Client: The target is a PIN domain-containing protein from Betaproteobacteria.

Target sequence: MNLYFDTSFLAPLILQEATSAAVEEFIAALLPEQLCISQWTRVEFASLVAREVRMGSFRRDEALTAIVQFDDMVLRFWPVLVPTSGDYELAKNYVQRFETKLRAGDALHLAIAHNHRASVLHTLDEGLLKAAELVKVRASRGIGL

Starting minibinder sequence: RRRRRLNPGFDFLVLLLALQIWRSRFRRRPADGGSSDDDDEEIDAEYEELREIIERTDVSDAQKKEAKDIADENYKEFKEESRRRRDRRRRR

Co-folded model of the target and the binder:
């Protein structure tokens, strides 16, 4: 059994959010071999942080720390999947299901979770939760907040 | 809030994850792989390293105590399992 996590679920571990305590508790209760993310997740987190800096809502020095902390955590503790050609093809098919309203990055998470037979995709993104239901990929917030 | 801040809980989370990894690695060791003396020495070294890491990490005293309690409980469990593995090997 493995669980795939997207950026929205993991970001509260690094950036202070109302969900931080709940996400920490959830992650700390799992066996390490149960968790996986992808190399795409690392790009997405860095992009999120960079955008916050450009918008003036995050200090540059803290932003650089956040990026290092994220990489130190995920590369040290968890499997990090490399997206395959098949993942990109499936993601491309998912976005063509226009009712899902999937953006490319979310579609790639969905495709990776499906192709790697994740038992659950954990995400705090409500749009991705709804899209996963439409394409019959099991997804959950995992936490009550 | 509009201004982003680092999660102050990050350092303690890393301690918890390190303890989980230690437990997971021990559980995955072959039951009859290698010498029992090698197992004990390795467990002792890992335990001492983790205790040092916990002590020097910038977290509260309560958090250090919680992490040390987990490390001590793991250490006790691993030493007892190592003893049981030695006993099984001698009977075989």
């Amino acid at each position: 059994m493995n669980l795939y996590f997207d950026t929205s679920f993991l970001a509260p571990l690094i950036l202070q959010e109302a969900t931080s305590a709940a996400v920490e508790e959830f992650i700390a209760a799992l066996l390490p071999e149960q968790l996986c993310i992808s190399q795409w997740t690392r790009v997405e987190f860095a992009s999120l942080v960079a955008r916050e800096v450009r918008m003036g809502s995050f200090r540059r020095d803290e932003a650089l720390t956040a990026i290092v902390q994220f990489d130190d955590m995920v590369l040290r503790f968890w499997p990090v999947l490399v997206p395959t050609s098949g993942d990109y093809e499936l993601a491309k098919n998912y976005v063509q299901r226009f009712e899902t309203k999937l953006r490319a990055g979310d579609a790639l998470h969905l495709a990776i979770a499906h192709n790697h037979r994740a038992s659950v995709l954990h995400t705090l993104d409500e749009g991705l939760l709804k899209a996963a239901e439409l394409v019959k990929v099991r997804a959950s917030r995992g936490i009550g907040l | 809030r509009r201004r982003r801040r680092l999660n102050p809980g990050f350092d303690f989370l890393v301690l918890l994850l390190a303890l989980q990894i230690w437990r997971s690695r021990f559980r995955r060791r072959p039951a009859d792989g290698g010498s029992s003396d090698d197992d004990d020495e390795e467990i002792d070294a890992e335990y001492e390293e983790l205790r040092e890491i916990i002590e020097r990490t910038d977290v509260s005293d309560a958090q250090k105590k919680e992490a040390k309690d987990i490390a001590d409980e793991n250490y006790k469990e691993f030493k007892e399992e190592s003893r049981r593995r030695r006993d099984r090997r001698r009977r075989r």

Consultant: Every structure and effect discussed here is a prediction, with no binding measurement behind it.

Client: With the starting binder as the reference, what does G9D/F10I/L16F do?

Consultant: It is predicted to bind worse. Binder F10 lies against target I14, Q69 and M73, whereas the smaller isoleucine reaches only I14. D9 also brings a negative charge close to target E24. Both probably outweigh the closer contact of binder F16 with target A28.

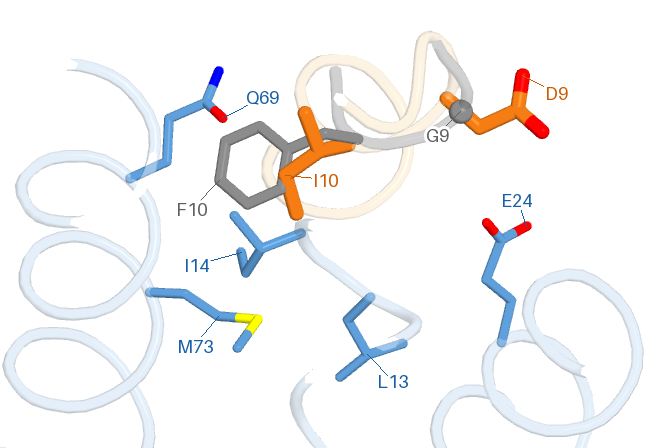
F10I and G9D near target I14, E24, Q69 and M73, with old side chains gray, new ones orange and target residues blue. Only one of the repeated predictions is pictured each time, with dashes for its possible hydrogen bonds; some don't hold up in repeat predictions, and the text doesn't count them.

Client: What about L6Q/L17F/A18G?

Consultant: Expect a large reduction in affinity. In the binder's N-terminal loop, L6 rests on target E62, T65 and A66; glutamine hydrogen-bonds to the E62 backbone but leaves A66. In the first helix, G18 nearly loses target F77. Binder F17 adds target I27 and W78 to leucine's M73 and F77, so either that bulk fits poorly or the other losses dominate.

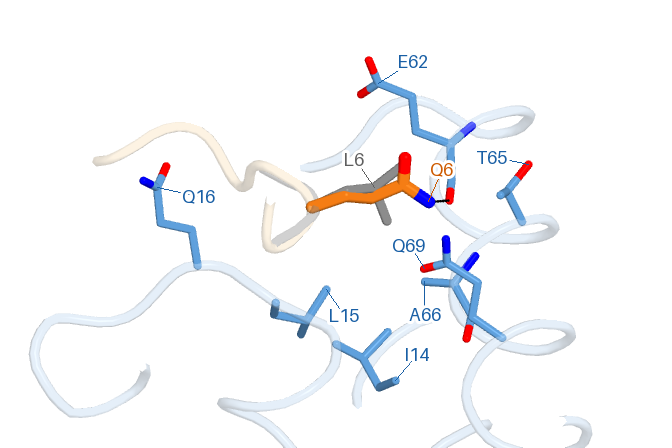
L6Q beside target E62, T65 and A66.

Client: How does P8K/Q20R/I21S compare?

Consultant: Predicted affinity is about unchanged, so the reference stays. Binder K8 only grazes target Q16, where proline rested. R20 keeps glutamine's hydrogen bond to the target A28 backbone, loses the one to L30 and picks up P32. Binder S21 lets go of P32 but still meets F77, suggesting that this position can do without a large hydrophobic side chain.

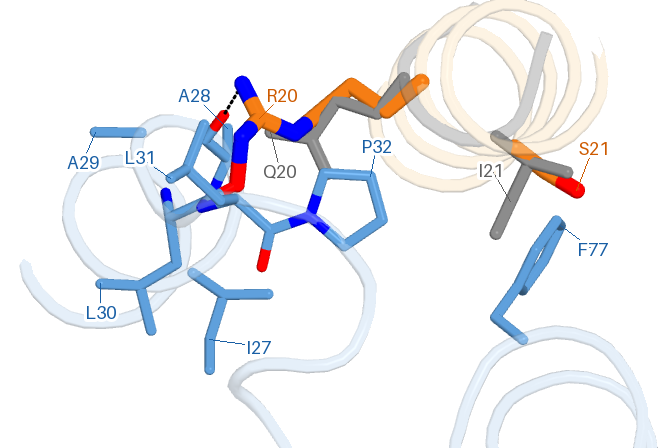
Q20R and I21S near target A28, L30, P32 and F77.

Client: And F10Y/L17A/R28Q?

Consultant: This mutant is expected to reduce affinity. Binder Y10 keeps the ring's contacts and adds a hydrogen bond to the target Q69 backbone. However, A17 is too short to reach target M73, and binder Q28 forfeits arginine's salt bridge with target E33. Those losses are the likelier causes.

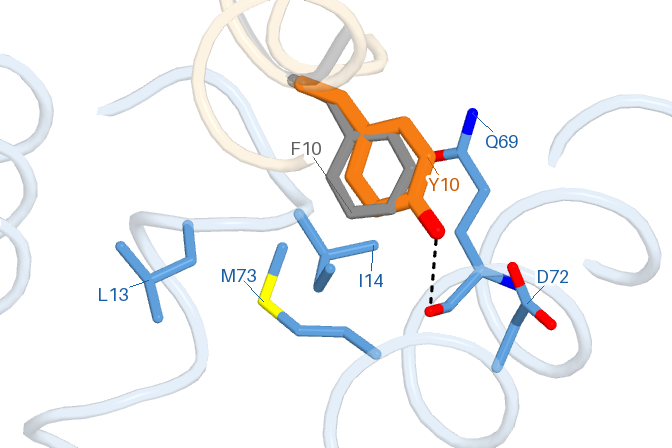
F10Y beside target I14, Q69 and M73.

Client: What happens with L6F/F10Y/L16R?

Consultant: It is predicted to bind about as well as the reference, and is not kept. Binder F6 extends leucine's contacts to target F58 and Q69, and Y10 again bonds to the Q69 backbone. Where binder L16 only skimmed target A28, arginine forms a salt bridge with E25. The contacts don't explain why these additions bring no gain.

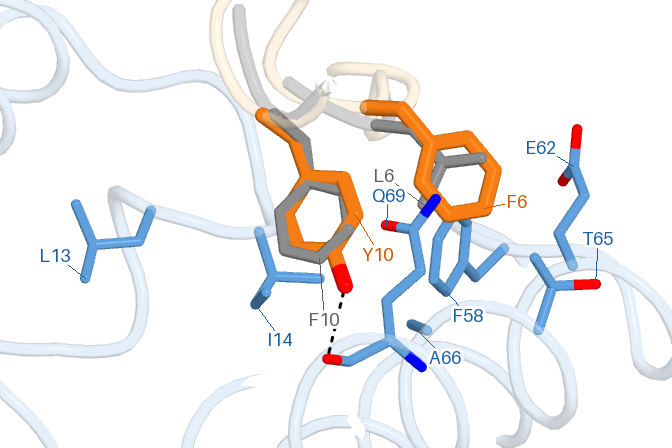
L6F and F10Y near target I14, F58, E62 and Q69.

Client: What is the prediction for L6Y/N7A/Q20V?

Consultant: Much worse binding is predicted, and the complex is too uncertain for its contacts to be read. In the reference, binder N7 hydrogen-bonds to target E24 and the backbone of P12 and L13, while binder Q20 bonds to the target backbone at A28 and L30. Alanine and valine side chains cannot do this, which may unsettle both loop and helix. The part played by binder Y6 is unknown.

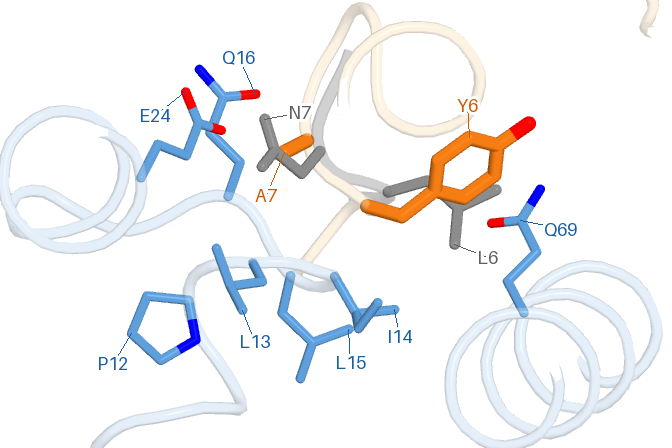
N7A and L6Y with target P12, L13, I14, E24 and Q69.

Client: How does L17S/A18V/Q20S fare?

Consultant: Affinity is expected to fall. Binder S17 retains target F77 but loses M73, leaving a small polar group on a hydrophobic patch. S20 touches target P32 but lacks glutamine's backbone hydrogen bonds. Binder V18 meets F77 as alanine did, so the shortened side chains seem more likely to be responsible.

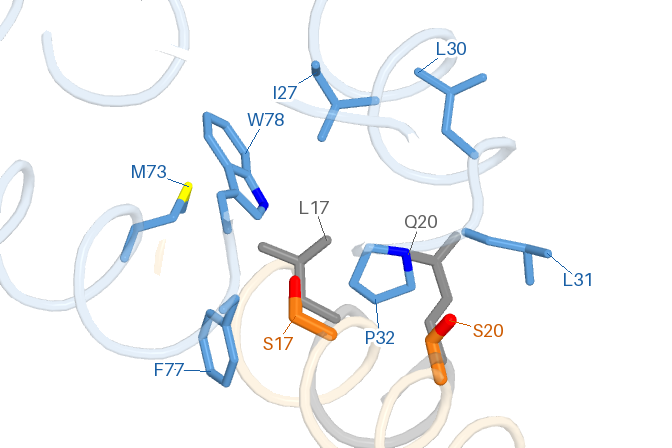
Q20S and L17S near target L30, P32, M73 and F77.

Client: What does F10Y/I21E/K65A give?

Consultant: It is predicted to bind better, and becomes the reference with all three changes. Binder Y10 preserves the contacts with target I14, Q69 and M73 while its hydroxyl reaches the Q69 backbone. E21 stays against target F77, with less contact than isoleucine at P32. Binder position 65, in the third helix, has no lasting contact as lysine or alanine. The new hydrogen bond is a plausible contributor, but earlier Y10 mutants gained nothing overall, so it cannot take sole credit.

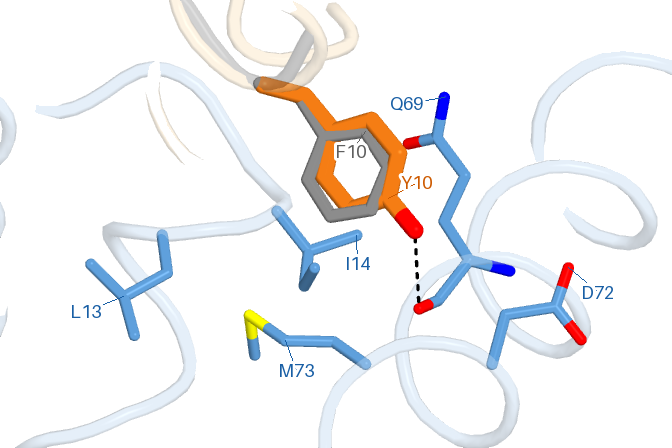
F10Y with target L13, I14, Q69, D72 and M73.

Client: Building on that, what about G9N/V14I/L16R?

Consultant: These changes are expected to enhance affinity, and all carry forward into a new reference. The extra carbon of binder I14 lets it reach target M73 as well as F77, although binder Y10 slips off M73. Binder R16 pairs with target E25 and lies along A28, which leucine hardly reached. N9, like glycine, only brushes target E24. Fuller hydrophobic contact and the complementary charge may both help.

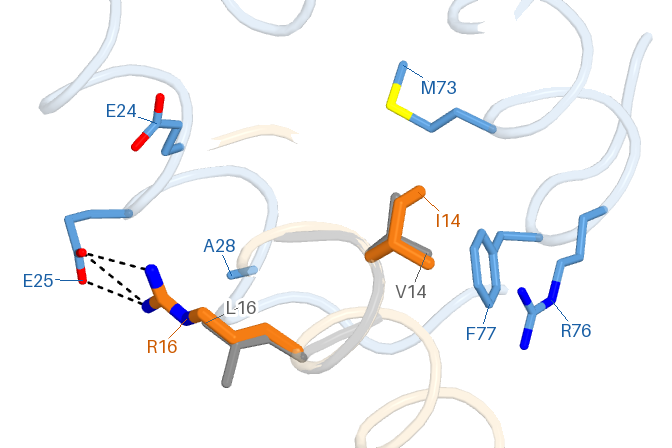
V14I and L16R near target E25, A28, M73 and F77.

Client: Does R2S/A18Q/E42F make a difference?

Consultant: Little difference in affinity is predicted, and the reference stands. Binder S2 gives up only a faint contact with target S57, and position 42, in the second helix, stays clear of the target either way. Binder Q18 keeps F77 and adds target R76, so there appears to be room for a longer side chain here.

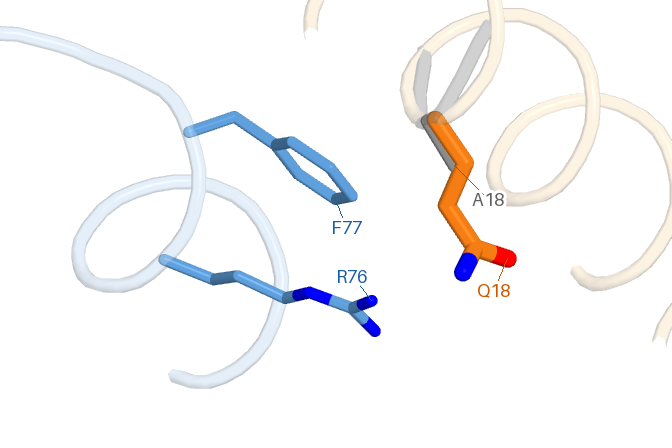
A18Q beside target R76 and F77.

Client: What about R3W/R5M/Y10M?

Consultant: The prediction is worse binding. Binder M10 touches target I14, Q69 and M73, but has neither tyrosine's rigid ring nor its bond to the Q69 backbone, which may be the cost. W3 removes a positive charge near target R59 and spreads over S57, F58 and R59. Binder M5 keeps arginine's hydrogen bond to target Q16, since it runs between the backbones.

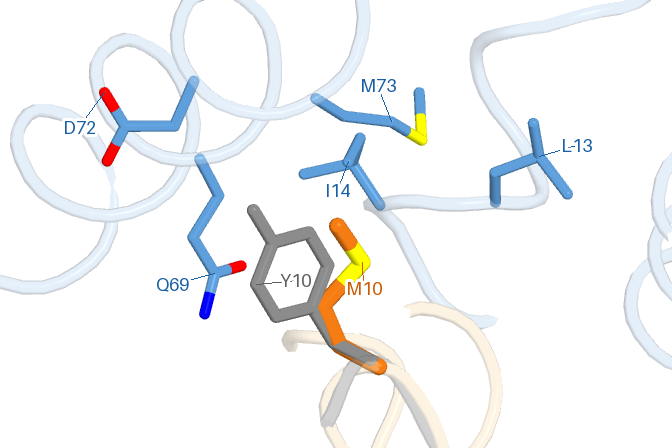
Y10M near target I14, Q69 and M73.

Client: And L6M/N7V/Q20M?

Consultant: This mutant is expected to reduce affinity. Binder V7 keeps the main-chain bond to target I14 but loses asparagine's bonds to P12, L13 and E24. M20 leans on target L31 in place of glutamine's bonds, which in this reference go to the A29 and L30 backbone. Binder M6 keeps leucine's contacts and adds target F58. Nonpolar contact seems a poor substitute for the lost hydrogen bonds.

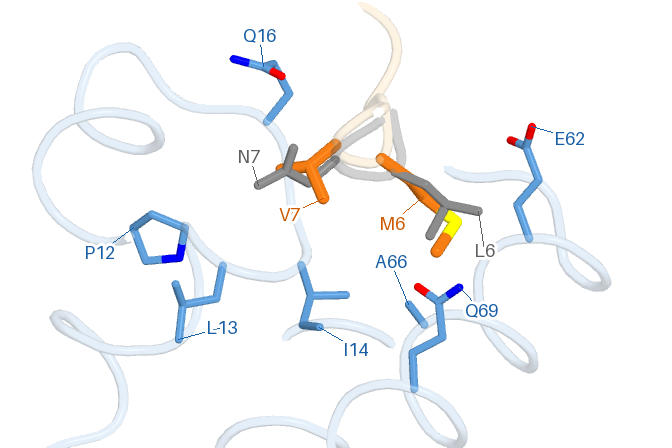
N7V and L6M near target P12, L13, I14, E62 and A66.

Client: How does P8K/N9M/R27M do?

Consultant: It is predicted to bind much like the reference, which is retained. Binder K8 loosens the contact with target Q16, while M9 sits closer to target E24 than asparagine did. Binder M27 rests on target L31 just as arginine does, suggesting that the hydrocarbon stretch is enough there.

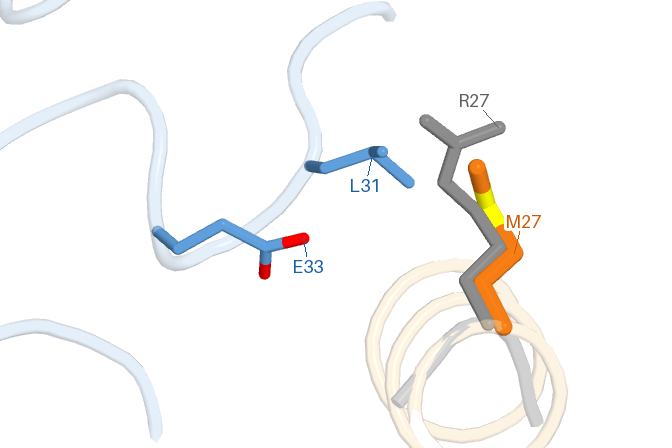
R27M beside target L31 and E33.

Client: What is expected of R3T/L6Y/L13N?

Consultant: Reduced affinity is expected. Binder L13 lies against the target's own L13, and asparagine abandons that hydrophobic pairing for target E24. Binder T3 leaves target R59 and only grazes S57. Y6 adds target F58 and a bond to the E62 backbone, so the lost leucine pairing is the more obvious suspect, though it is not isolated.

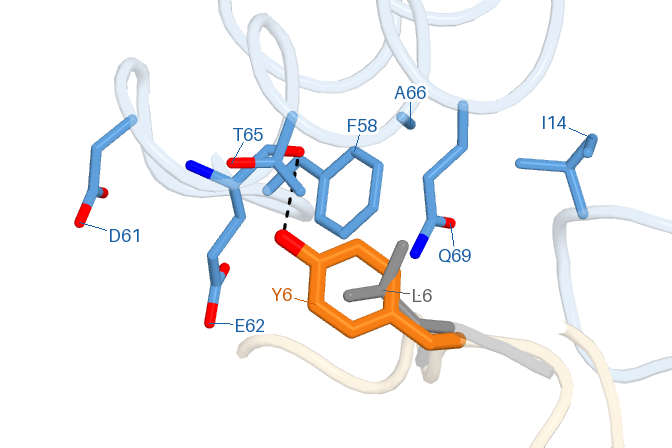
L6Y near target F58, E62, T65 and A66.

Client: What about R4N/N7V/Q20R?

Consultant: It is predicted to bind worse. Binder R4 forms salt bridges with target E17 and E52, lies against F58 and bonds to S57 through its backbone; asparagine loses all of this. Binder R5 takes over at E52, S57 and F58, apparently without making up the difference. V7 again lacks asparagine's side-chain bonds, and R20 bonds to target A29 but not L30.

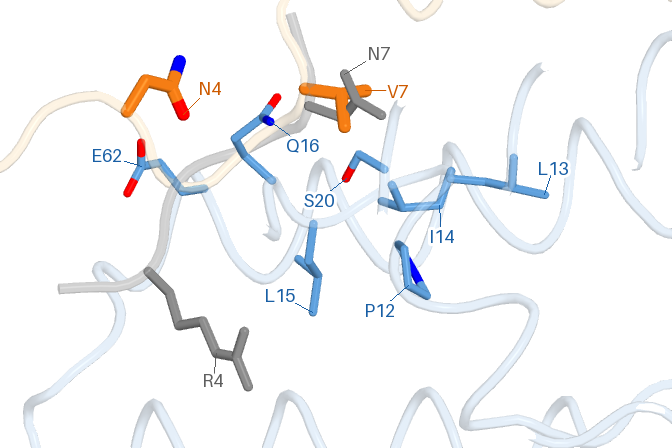
N7V and R4N near target P12, L13, I14 and E62.

Client: And R4F/I14F/R16N?

Consultant: Affinity is expected to drop here. Binder F4 keeps the backbone bond to target S57 and contacts L15, E52 and F58, but cannot form salt bridges. N16 loses target E25 and A28. Binder F14 adds target D72 and R76, and binder R2 steps in at E17, yet these gains seem not to replace the original charge pairs.

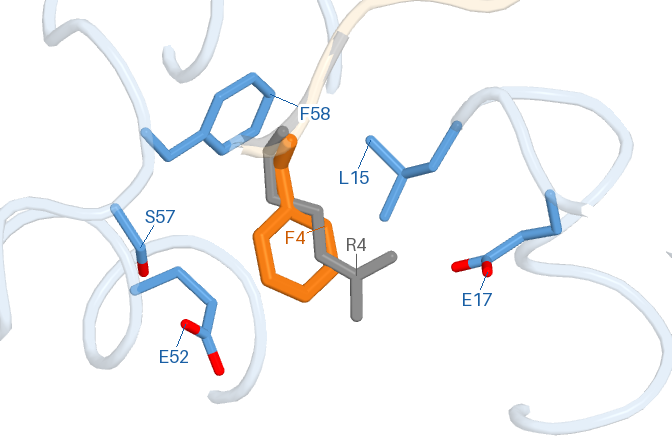
R4F among target L15, E17, E52, S57 and F58.

Client: How does R3E/L17I/Q20W compare?

Consultant: Worse binding is predicted. Binder L17 now contacts target M73, F77 and W78, while isoleucine, branched nearer the backbone, meets only F77. Shape therefore seems to matter as well as hydrophobicity. W20 covers target L31 and P32 and bonds to the A28 backbone, but gives up the bonds to A29 and L30. Binder E3 forms no salt bridge with target R59, despite the reversed charge.

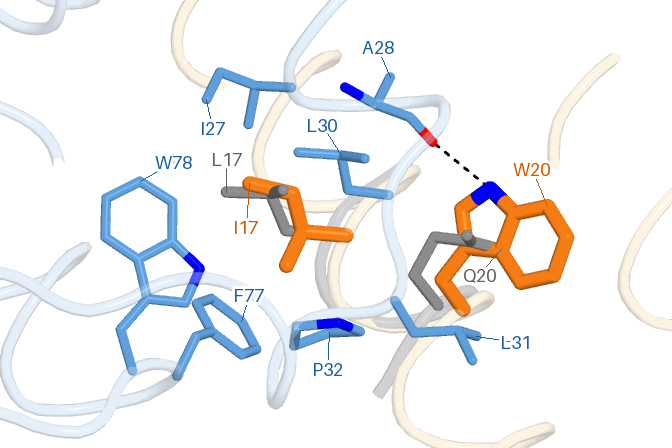
Q20W and L17I near target A28, L31, P32, F77 and W78.

Client: What does P8H/R16Y/L17R do?

Consultant: It is expected to reduce affinity sharply. Binder R17 places a charge at the hydrophobic patch and loses target M73 and W78, while Y16 keeps target A28 but forfeits the E25 salt bridge. Farther along the helix, contacts with target A29, L31 and P32 disappear, suggesting a poorer fit overall. A hydrogen bond from binder H8 to target Q16 does not compensate.

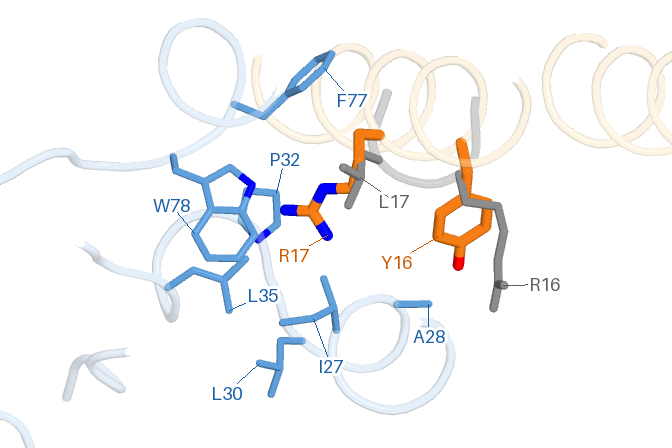
L17R and R16Y near target I27, A28, F77 and W78.

Client: What about R5W/Y10Q/E21Y?

Consultant: This mutant is predicted to bind far worse. Binder Q10 still meets target I14 and hydrogen-bonds to Q69, but lacks the ring and its backbone bond. W5 and Y21 keep their predecessors' contacts, with target Q16 and with P32 and F77 respectively. Elsewhere, binder R4 loses its salt bridge to target E52, and Q20 its bonds to A29 and L30. The contacts don't reveal which change causes these distant losses.

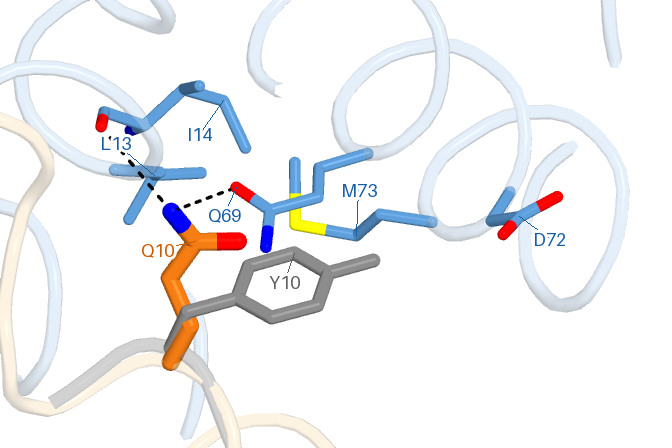
Y10Q beside target I14, Q69 and M73.

Client: Which design comes out best overall?

Consultant: The reference carrying G9N/F10Y/V14I/L16R/I21E/K65A. It is predicted to bind better than the starting design, with a confidently modelled interface.

Final sequence: RRRRRLNPNYDFLILRLALQEWRSRFRRRPADGGSSDDDDEEIDAEYEELREIIERTDVSDAQKAEAKDIADENYKEFKEESRRRRDRRRRR

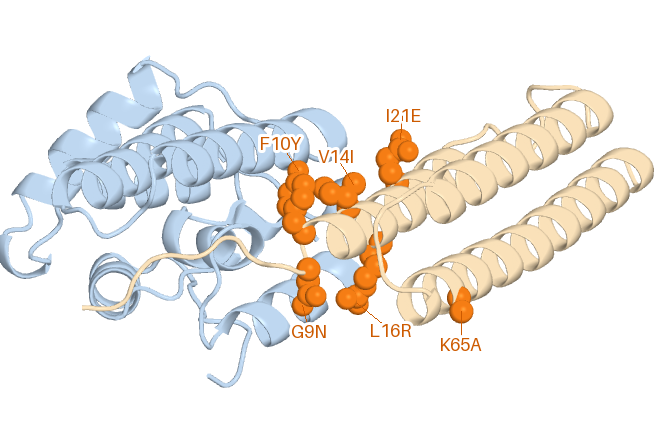
The whole final complex, with the target pale blue, the binder pale orange and side chains that differ from the start as orange spheres.

Client: What does this target want from a binder?

Consultant: The predictions favor a loop held by polar bonds, followed by a helix with a closely fitted hydrophobic face, though the grouped changes make each position's role an inference. In the binder's loop, they favor arginine at 4 for target E17 and E52, leucine at 6 against T65 and A66, and asparagine at 7 for E24 and the backbone at P12 and L13.

In the binder's helix, they favor tyrosine at 10 against target I14 and Q69, leucine at 13 against target L13, and isoleucine at 14 with leucine at 17 over M73 and F77. Around that core, arginine at 16 pairs with target E25, glutamine at 20 bonds to the A29 and L30 backbone, and arginine at 28 pairs with E33. Binder positions 2, 8 and 27 appear more tolerant.

The predictions argue against replacing binder L17, whether with a smaller, bulkier, differently branched or charged residue. They also disfavor removing the ring at 10, putting nonpolar side chains at 7 or 20, and giving up the arginines that face the target's glutamates.